# Substitutions in an antibody Fv directed at a Hungatella CheW-like domain-containing protein

Target, a CheW-like domain-containing protein from Hungatella: MMETFLCFESKGAFFLIPLKLVRHIVQGNAGQEKTIVFEGCEAEIYSVGAFWGDSREQEYAVLLDAEDSLPAILADRVAGVFEVPDTRIFKLPEDVTGEKNDFLTQAVYLDSSGCWAFVMDIERFLNKERD

Starting Fv, numbered sequentially along each chain: VH: EVQLQQSGAELVKPGASVKLSCTASGFTRKLDYVHWVKQRPEQGLEWIGRIIMQTGSIKYDPKFQGKATITADTSSNTAYLQLSSLTSEDTAVYYCARGRNMAYWGQGTTLTVSS VL: DIVLTQSQKFMSTSVGDRVSVTCKASQNVNLSLAWYQQKPGQSPKALIYSASRRFSGVPDRFTGSGSGTDFTLTISNVQSEDLAEYFCQQSYTAPFTFGGGTKLEIK

A model of the two together, with the target as the first chain:
Amino acid sequence: MMETFLCFESKGAFFLIPLKLVRHIVQGNAGQEKTIVFEGCEAEIYSVGAFWGDSREQEYAVLLDAEDSLPAILADRVAGVFEVPDTRIFKLPEDVTGEKNDFLTQAVYLDSSGCWAFVMDIERFLNKERD
Amino acid sequence: EVQLQQSGAELVKPGASVKLSCTASGFTRKLDYVHWVKQRPEQGLEWIGRIIMQTGSIKYDPKFQGKATITADTSSNTAYLQLSSLTSEDTAVYYCARGRNMAYWGQGTTLTVSS
Amino acid sequence: DIVLTQSQKFMSTSVGDRVSVTCKASQNVNLSLAWYQQKPGQSPKALIYSASRRFSGVPDRFTGSGSGTDFTLTISNVQSEDLAEYFCQQSYTAPFTFGGGTKLEIK
Repeated sequence: MMETFLCFESKGAFFLIPLKLVRHIVQGNAGQEKTIVFEGCEAEIYSVGAFWGDSREQEYAVLLDAEDSLPAILADRVAGVFEVPDTRIFKLPEDVTGEKNDFLTQAVYLDSSGCWAFVMDIERFLNKERD
Repeated sequence: EVQLQQSGAELVKPGASVKLSCTASGFTRKLDYVHWVKQRPEQGLEWIGRIIMQTGSIKYDPKFQGKATITADTSSNTAYLQLSSLTSEDTAVYYCARGRNMAYWGQGTTLTVSS
Repeated sequence: DIVLTQSQKFMSTSVGDRVSVTCKASQNVNLSLAWYQQKPGQSPKALIYSASRRFSGVPDRFTGSGSGTDFTLTISNVQSEDLAEYFCQQSYTAPFTFGGGTKLEIK
């Protein structure tokens, strides 16, 4: 069975989110302090890969369909759409993921880029940022 | 868990004003939308307007401008709907709903305008 | 204002049936269409957002489809507790208008 992901880069790491959750991608000056409006709604701004604590401006925002909000995840780059068979999605050991990163439980090796990308549990990510 | 508690039923005379409240408990969102919706029998649901609690941004249906005033107190996580110059046409159940997609609804407040 | 038309005000069905409630927007709303259920004497309950996504806790017999101007809520394997009024709502541009509602009666 195949899963389709959007891949984006943020703060030196690659992330995968199910393409079906993506509503829109905004390009250009989607800074941390700026408002993003899409179809009459203000987006909630999020950033992933804050291991650096770096607040540098990011060029892209990936807008998601969520049931009670319009999340926008900032990205340095949108790397593309990947179809991945279930057999190529690997579960990360629990001792590799800390409490801060418990929304990252799976990974995929991206042959074309020669690196690993983390599969985000979007619901867990959003709930954690709101707690 | 988001829970919405609305103020109790109101019986008022024409020409008066009333202020209805909607208090949320549970975690808030970064941008917390509170909508107000009017429901009369045979008239269905009418969107009155909404406020974003954190920014104070308000939008109204033009039909309700001058009738309705939406305000909020972020320290108590409470939104308010004030209705002025009440007439029998204002007799309805008023709901608050929270979330961009109106995911959570209050129990409703019945307003009766009667002489 | 965007007008949402639910052409059938009343529908009657039987337990186990499949029923479709339609909603037509007067102009394009992309995917910004939601469905709500209101049982007698209760507050509305959110069913579907973004045309086809179920809110948490909504049974999978409720499915939404459509885009642009034409939308459908389909209830498969209708249950007696599905007796309710169903409303569509657009969130594309304010005012965020509702459809007139469709009352579903279970025989």

All structures and binding effects described here were computed, and would need to be confirmed by experiment.

## Step 1. Heavy-chain R29F/T55A

Heavy-chain R29F/T55A left the Fv a much weaker predicted binder than the starting design. In CDR-H1, R29 had formed a salt bridge with target D68, despite lying near the like-charged target R130, while T55 in CDR-H2 had only grazed target E42. The variant could not be placed reliably, so its contacts were unknown. Loss of the salt bridge was a plausible cause, although the substitutions were not tested separately.

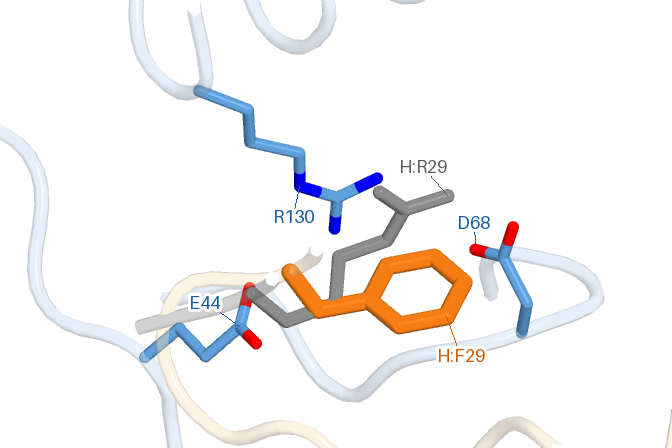
Heavy-chain R29F beside target E44, D68 and R130, with the old side chain in gray, the new one in orange and target residues in blue. Throughout, dashed lines are the polar contacts of just the one model drawn; the text counts only contacts that most of the models share.

## Step 2. Heavy-chain Y33I, light-chain S32N/Y49M

Heavy-chain Y33I with light-chain S32N/Y49M sharply lowered predicted affinity. Heavy-chain Y33 had hydrogen-bonded to the backbone of target E42, whereas isoleucine, which lacks a hydroxyl, made no lasting contact. In CDR-L1, S32 had bonded to target R23 and E39, but asparagine reached only E39. Methionine at light-chain framework position 49 still lay against target D65, A66 and E67, suggesting that the lost polar contacts contributed to the decline.

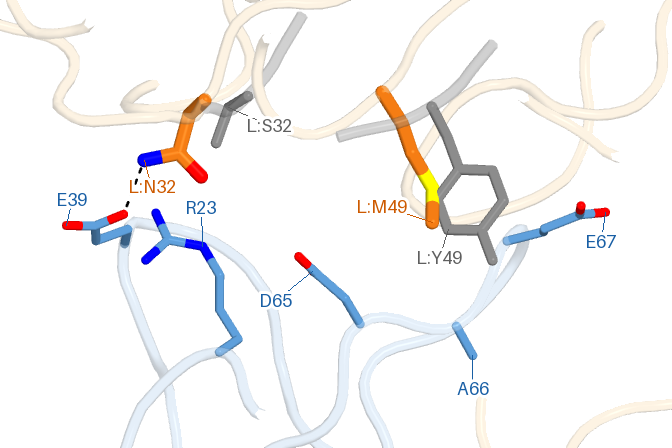
Light-chain S32N/Y49M with target R23, E39, D65, A66 and E67.

## Step 3. Light-chain N30L/R53F

With light-chain N30L/R53F, the Fv was a far weaker predicted hit than the current lead, still the starting design. In CDR-L1, N30 had hydrogen-bonded to target E39. In CDR-L2, R53 had formed a salt bridge with target D65 and bonded to the backbone of target K20. Neither hydrophobic side chain could supply such interactions, which may explain why no dependable binding pose emerged.

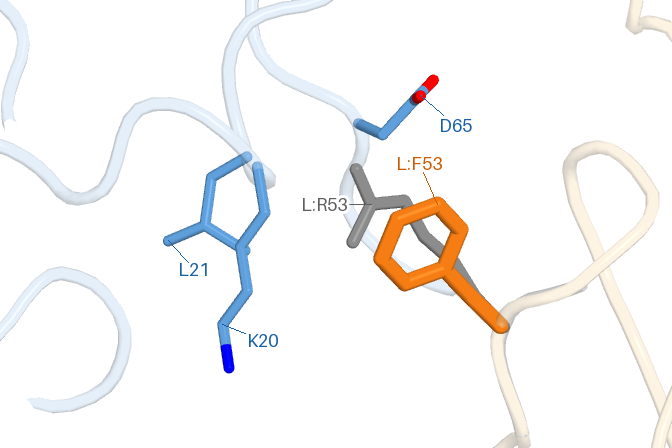
Light-chain R53F, overlaid on the earlier design's pose, with target K20, L21 and D65.

## Step 4. Heavy-chain F27W, light-chain Y92D

The mutant bearing heavy-chain F27W and light-chain Y92D was expected to bind less avidly than the current lead. In CDR-H1, tryptophan rested against target D68, where phenylalanine had only brushed target R130. In CDR-L3, aspartate replaced the packing of Y92 against target E39 with a nearby negative charge, and light-chain N30 lost its hydrogen bond to that glutamate. Repulsion probably outweighed the added packing.

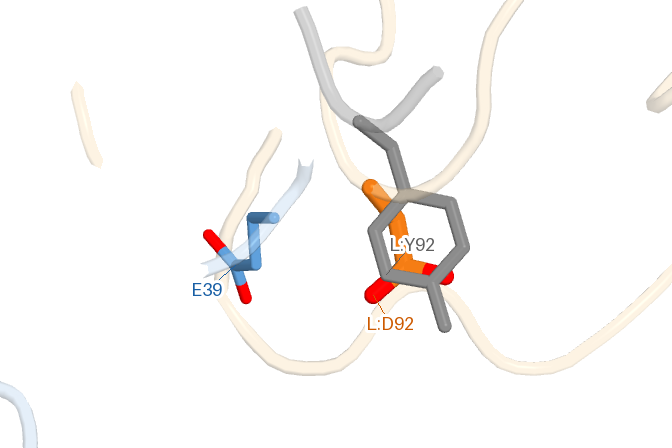
Light-chain Y92D beside target E39.

## Step 5. Heavy-chain R50L, light-chain N30D/L31F

Next came heavy-chain R50L with light-chain N30D/L31F, which greatly worsened modelled binding. Heavy-chain R50 in CDR-H2 had skimmed target G40, while light-chain N30 and L31 had engaged target E39 and R23, respectively. None of the replacements held a stable contact, and light-chain S32 also lost its bond to target E39. Small gains along target G40–A43 apparently could not compensate, and an acid near target E39 was again a possible liability.

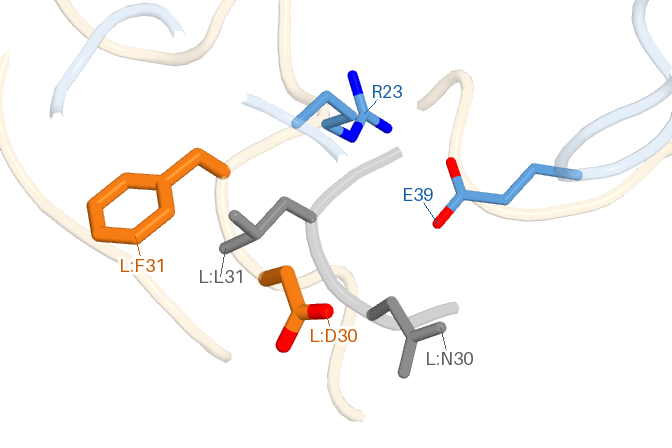
Light-chain N30D/L31F with target R23 and E39.

## Step 6. Light-chain N30K/S56Y

Light-chain N30K/S56Y made the Fv a much weaker binder in the prediction. Light-chain N30 had bonded to target E39, and S56 in CDR-L2 had held target E67 through both backbone and side chain. Although lysine complements glutamate in charge, the variant had no reliable pose. These sites may favor short polar side chains, but no new contacts were available to support that reading.

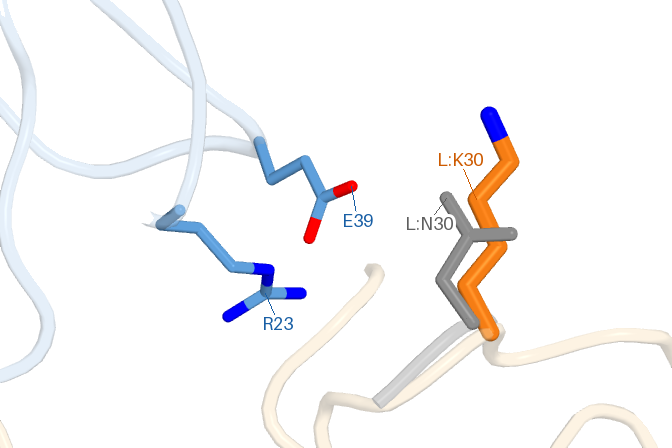
Light-chain N30K, overlaid on the earlier design's pose, with target R23 and E39.

## Step 7. Heavy-chain Y33N, light-chain L31D/Y49H

The computed effect of heavy-chain Y33N with light-chain L31D/Y49H was a large fall in affinity. Light-chain D31 turned packing against target R23 into a salt bridge, but also approached the like-charged target E39. Light-chain H49 touched target E67 while giving up D65 and A66, and heavy-chain N33 lost the bond to the target E42 backbone. The pose shifted as well, so the cost could not be assigned to any single change.

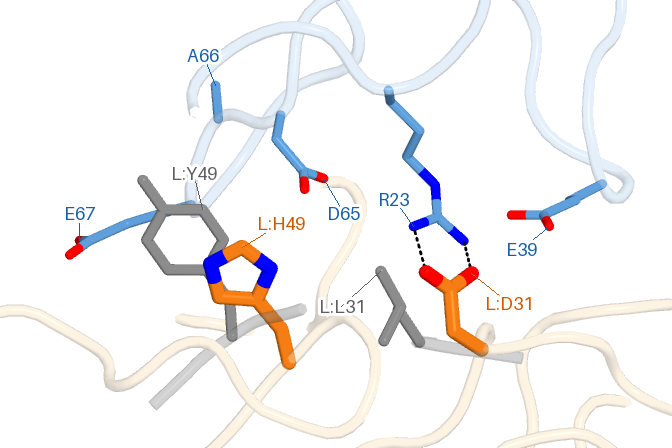
Light-chain L31D/Y49H with target R23, E39, D65, A66 and E67.

## Step 8. Heavy-chain L31F, light-chain A94F

With heavy-chain L31F and light-chain A94F, the Fv was a stronger predicted hit than the starting design and became the current lead. In CDR-H1, F31 preserved the leucine's contacts with target E42 and E44 and extended to A43 on the same strand. In CDR-L3, F94 reached target G40, where alanine had made no lasting contact. Glycine leaves its backbone accessible to a flat ring, so added packing plausibly helped, though either substitution could have been responsible.

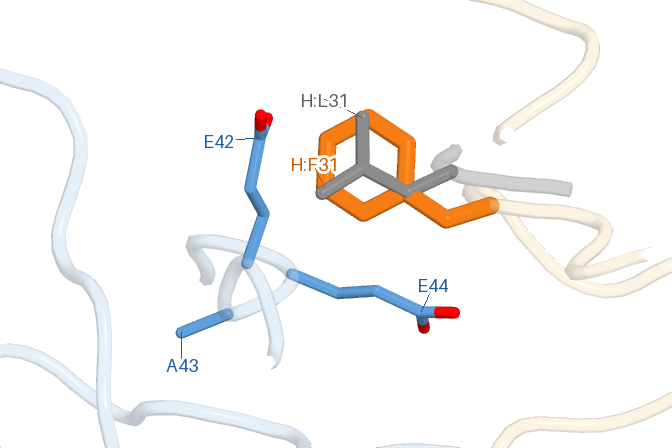
Heavy-chain L31F with target E42, A43 and E44.

## Step 9. Heavy-chain M53P/R100L/A103K

The heavy-chain M53P/R100L/A103K mutant was predicted to bind less avidly than the current lead. In CDR-H3, L100 kept the arginine's packing against target C41, D68, S69 and L70 but forfeited its salt bridge to target D65. Heavy-chain K103 formed a salt bridge with target E67, which alanine had scarcely reached. Position 53 in CDR-H2 had no stable target contact before or after, although proline may have reshaped the loop. Heavy-chain K30 also lost its hold on target E44 and I45.

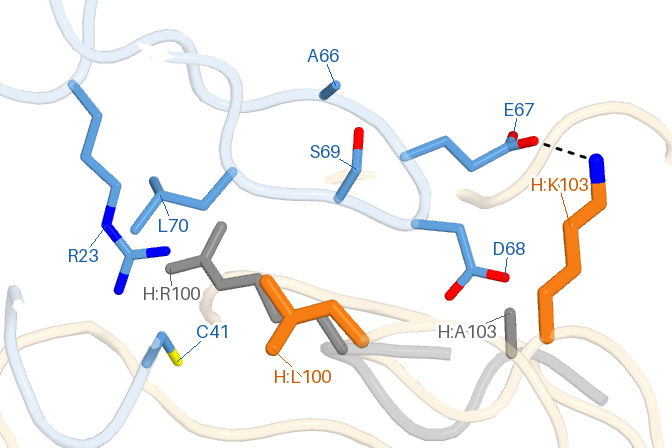
Heavy-chain R100L/A103K with target R23, C41 and A66–L70.

## Step 10. Heavy-chain R100L/A103K

Heavy-chain R100L/A103K, tested without M53P, worsened modelled binding relative to the current lead. The proline was therefore not required for a loss. The salt bridge to target D65 was again exchanged for one to target E67, while heavy-chain Y104 disengaged from target D68 and heavy-chain F31 from target E42. The new ion pair apparently did not repay these losses.

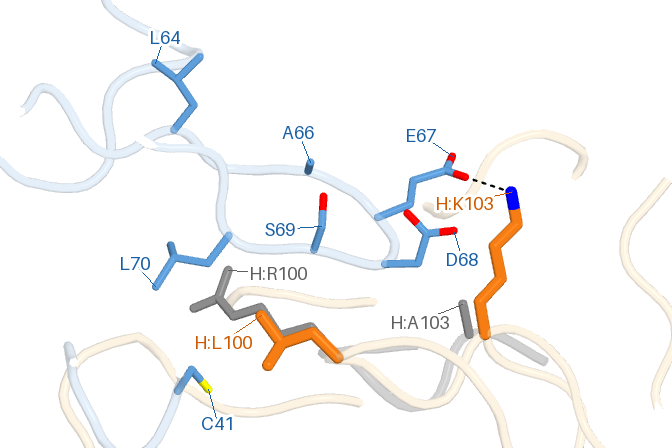
Heavy-chain R100L/A103K with target C41, L64 and A66–L70.

## Step 11. Heavy-chain F31L/A103K, light-chain P95V

Heavy-chain F31L/A103K with light-chain P95V left the Fv a stronger predicted binder, and all were carried forward. Heavy-chain K103 paired with target E67 and lay against target D68, this time with heavy-chain R100 still bridging to target D65. Restoring heavy-chain L31 gave up the contact with target A43, and light-chain position 95 in CDR-L3 had no persistent contact as either residue. Extra positive charge at the acidic target loop was the most evident explanation, but an indirect effect of removing the proline remained possible.

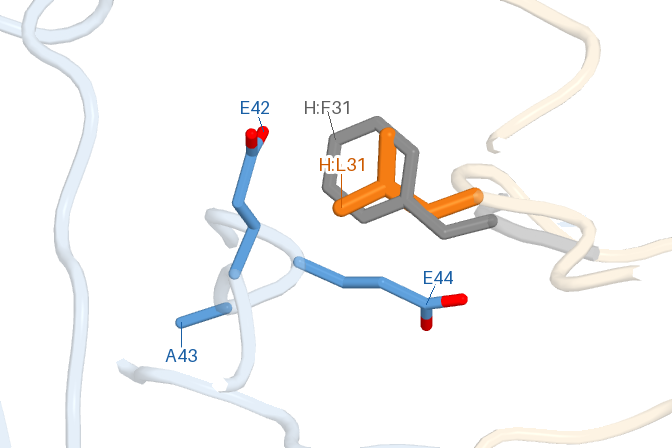
Heavy-chain F31L with target E42, A43 and E44.

## Step 12. Heavy-chain F27Y/L31W, light-chain Y49W

Heavy-chain F27Y/L31W with light-chain Y49W lowered computed affinity far below that of the current lead. Each larger ring found new packing: heavy-chain Y27 against target R130, heavy-chain W31 against target A43, and light-chain W49 against target D65. However, heavy-chain positions 30 and 31 lost their backbone hydrogen bonds to target E44, and heavy-chain R100 lost its salt bridge. The bulk appeared to displace more valuable polar interactions.

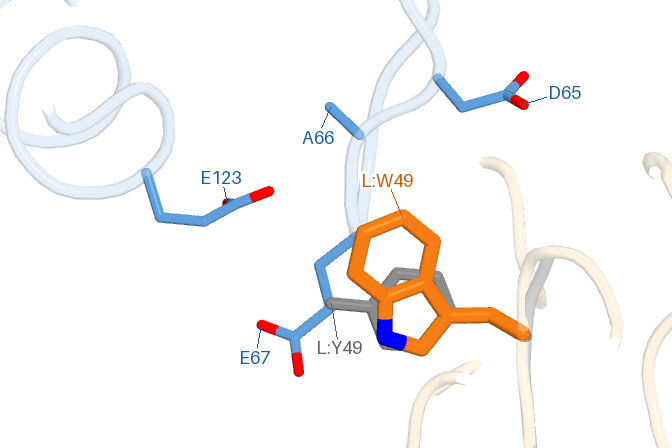
Light-chain Y49W, with the old binder overlaid on the new pose, near target D65, A66, E67 and E123.

## Step 13. Heavy-chain R100L, light-chain S91Y/F96W

With heavy-chain R100L and light-chain S91Y/F96W, the Fv was a stronger predicted hit and replaced the current lead. In CDR-L3, S91 and F96 had made only glancing contact. Light-chain Y91 now packed against target C41 and bonded backbone to backbone with target G40, whose backbone also engaged light-chain W96.

Heavy-chain L100 surrendered the salt bridge to target D65, but removed a positive charge near target R23 and stayed against target C41, S69 and L70. Heavy-chain R50 gained a salt bridge with target E42. Because R100L had accompanied losses in steps 9 and 10, the new CDR-L3 contacts may have offset its cost or created a setting that suited leucine.

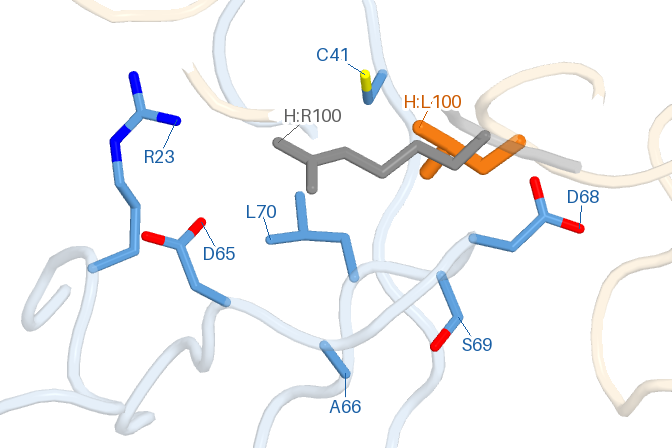
Heavy-chain R100L with target R23, C41, D65, A66 and D68–L70.

## Step 14. Heavy-chain I52P/K103T, light-chain F94L

The mutant carrying heavy-chain I52P/K103T and light-chain F94L was expected to bind far less avidly than the current lead. In CDR-H2, proline lost the isoleucine's packing against target E42, and the salt bridge from heavy-chain R50 disappeared too. Heavy-chain T103 bonded to the backbone of target E67 but could not pair with its charge. Light-chain L94 touched target G40 without reaching V37. New contacts elsewhere in CDR-H2 seemed too weak to make up the difference.

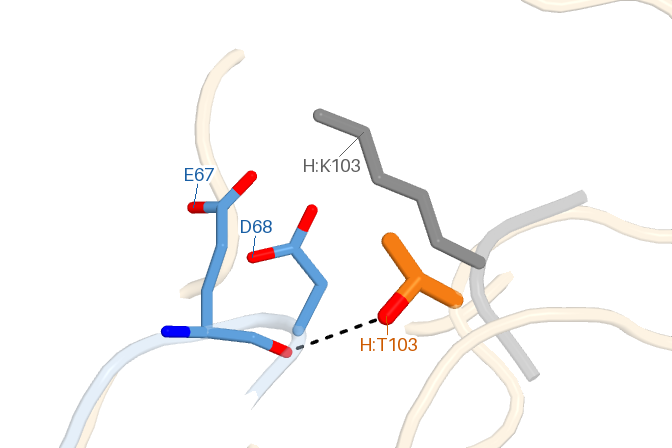
Heavy-chain K103T with target E67 and D68.

## Step 15. Heavy-chain R29V, light-chain Y49W/R53S

This step introduced heavy-chain R29V with light-chain Y49W/R53S, which severely impaired modelled binding. Heavy-chain V29 only grazed target D68 and light-chain S53 fell out of contact, removing the salt bridges to target D68 and D65. Light-chain W49 added packing against target D65 but lacked the tyrosine's bond to the target E67 backbone, and the pose shifted. As in steps 1 and 3, the result suggested that these arginines helped anchor the acidic loop.

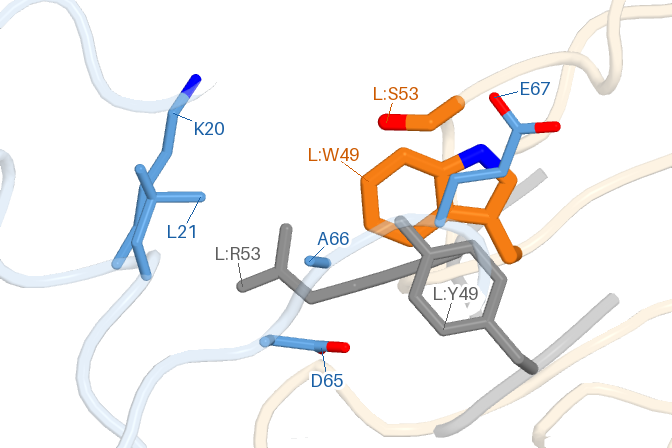
Light-chain Y49W/R53S with target K20, L21, D65, A66 and E67.

## Step 16. Heavy-chain L100D, light-chain S50N/F94Y

Heavy-chain L100D with light-chain S50N/F94Y left the Fv a far weaker predicted binder than the current lead. Heavy-chain D100 bonded to the backbone of target S69 and L70 but gave up packing against target C41 and L70. Heavy-chain N101 and M102 also lost backbone bonds to target D68. Light-chain N50 in CDR-L2 kept the bond to target D65, while light-chain Y94 bonded to target G40 but left V37. A carboxylate on a partly hydrophobic patch beside acidic residues was a likely cause, though it was not isolated.

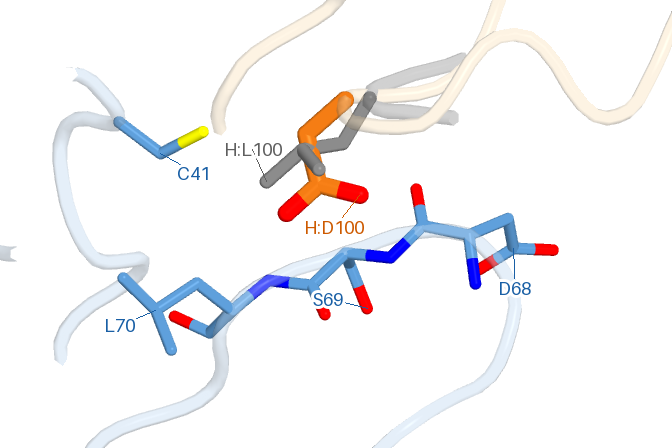
Heavy-chain L100D with target C41, D68, S69 and L70.

## Final design and target preferences

The best design came from step 13 and was predicted to bind far better than the starting Fv. It carried heavy-chain R100L/A103K and light-chain S91Y/A94F/P95V/F96W.

Final Fv: VH: EVQLQQSGAELVKPGASVKLSCTASGFTRKLDYVHWVKQRPEQGLEWIGRIIMQTGSIKYDPKFQGKATITADTSSNTAYLQLSSLTSEDTAVYYCARGLNMKYWGQGTTLTVSS VL: DIVLTQSQKFMSTSVGDRVSVTCKASQNVNLSLAWYQQKPGQSPKALIYSASRRFSGVPDRFTGSGSGTDFTLTISNVQSEDLAEYFCQQYYTFVWTFGGGTKLEIK

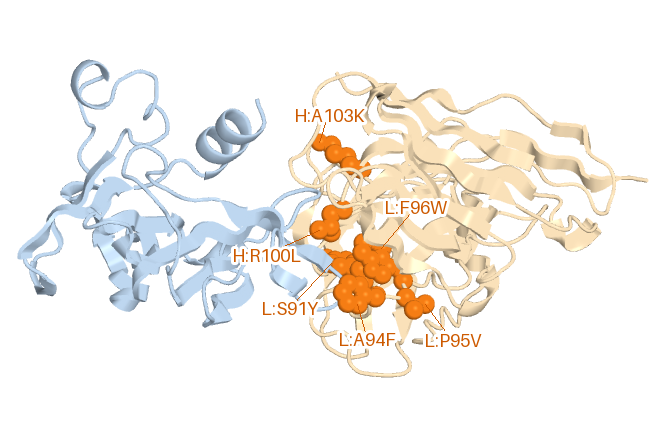
The final complex, with the target in pale blue, the binder in pale orange and side chains that differ from the start as orange spheres.

Since every step combined substitutions, preferences at single positions remained inferences. The predictions favored positive charge around the acidic target loop D65–D68, supplied by heavy-chain R29 and K103 and light-chain R53, with hydrogen bonds from light-chain Y49, S50 and S56 and the CDR-H3 backbone. Heavy-chain position 100 suited a side chain able to pack against target C41 and L70: arginine, or leucine when accompanied by light-chain Y91 and W96.

Along target V37–C41, the predictions favored aromatic residues at light-chain positions 91, 92, 94 and 96, with the small polar light-chain N30 and S32 bonding to target E39. The adjoining target strand was held by heavy-chain K30, L31, Y33, R50 and I52 through packing, backbone hydrogen bonds and a salt bridge to target E42.

The predictions disfavored acids near target E39 or at heavy-chain position 100, removal of heavy-chain R29 or light-chain R53, replacement of heavy-chain Y33 or light-chain Y49, and added bulk that came at the expense of existing polar contacts.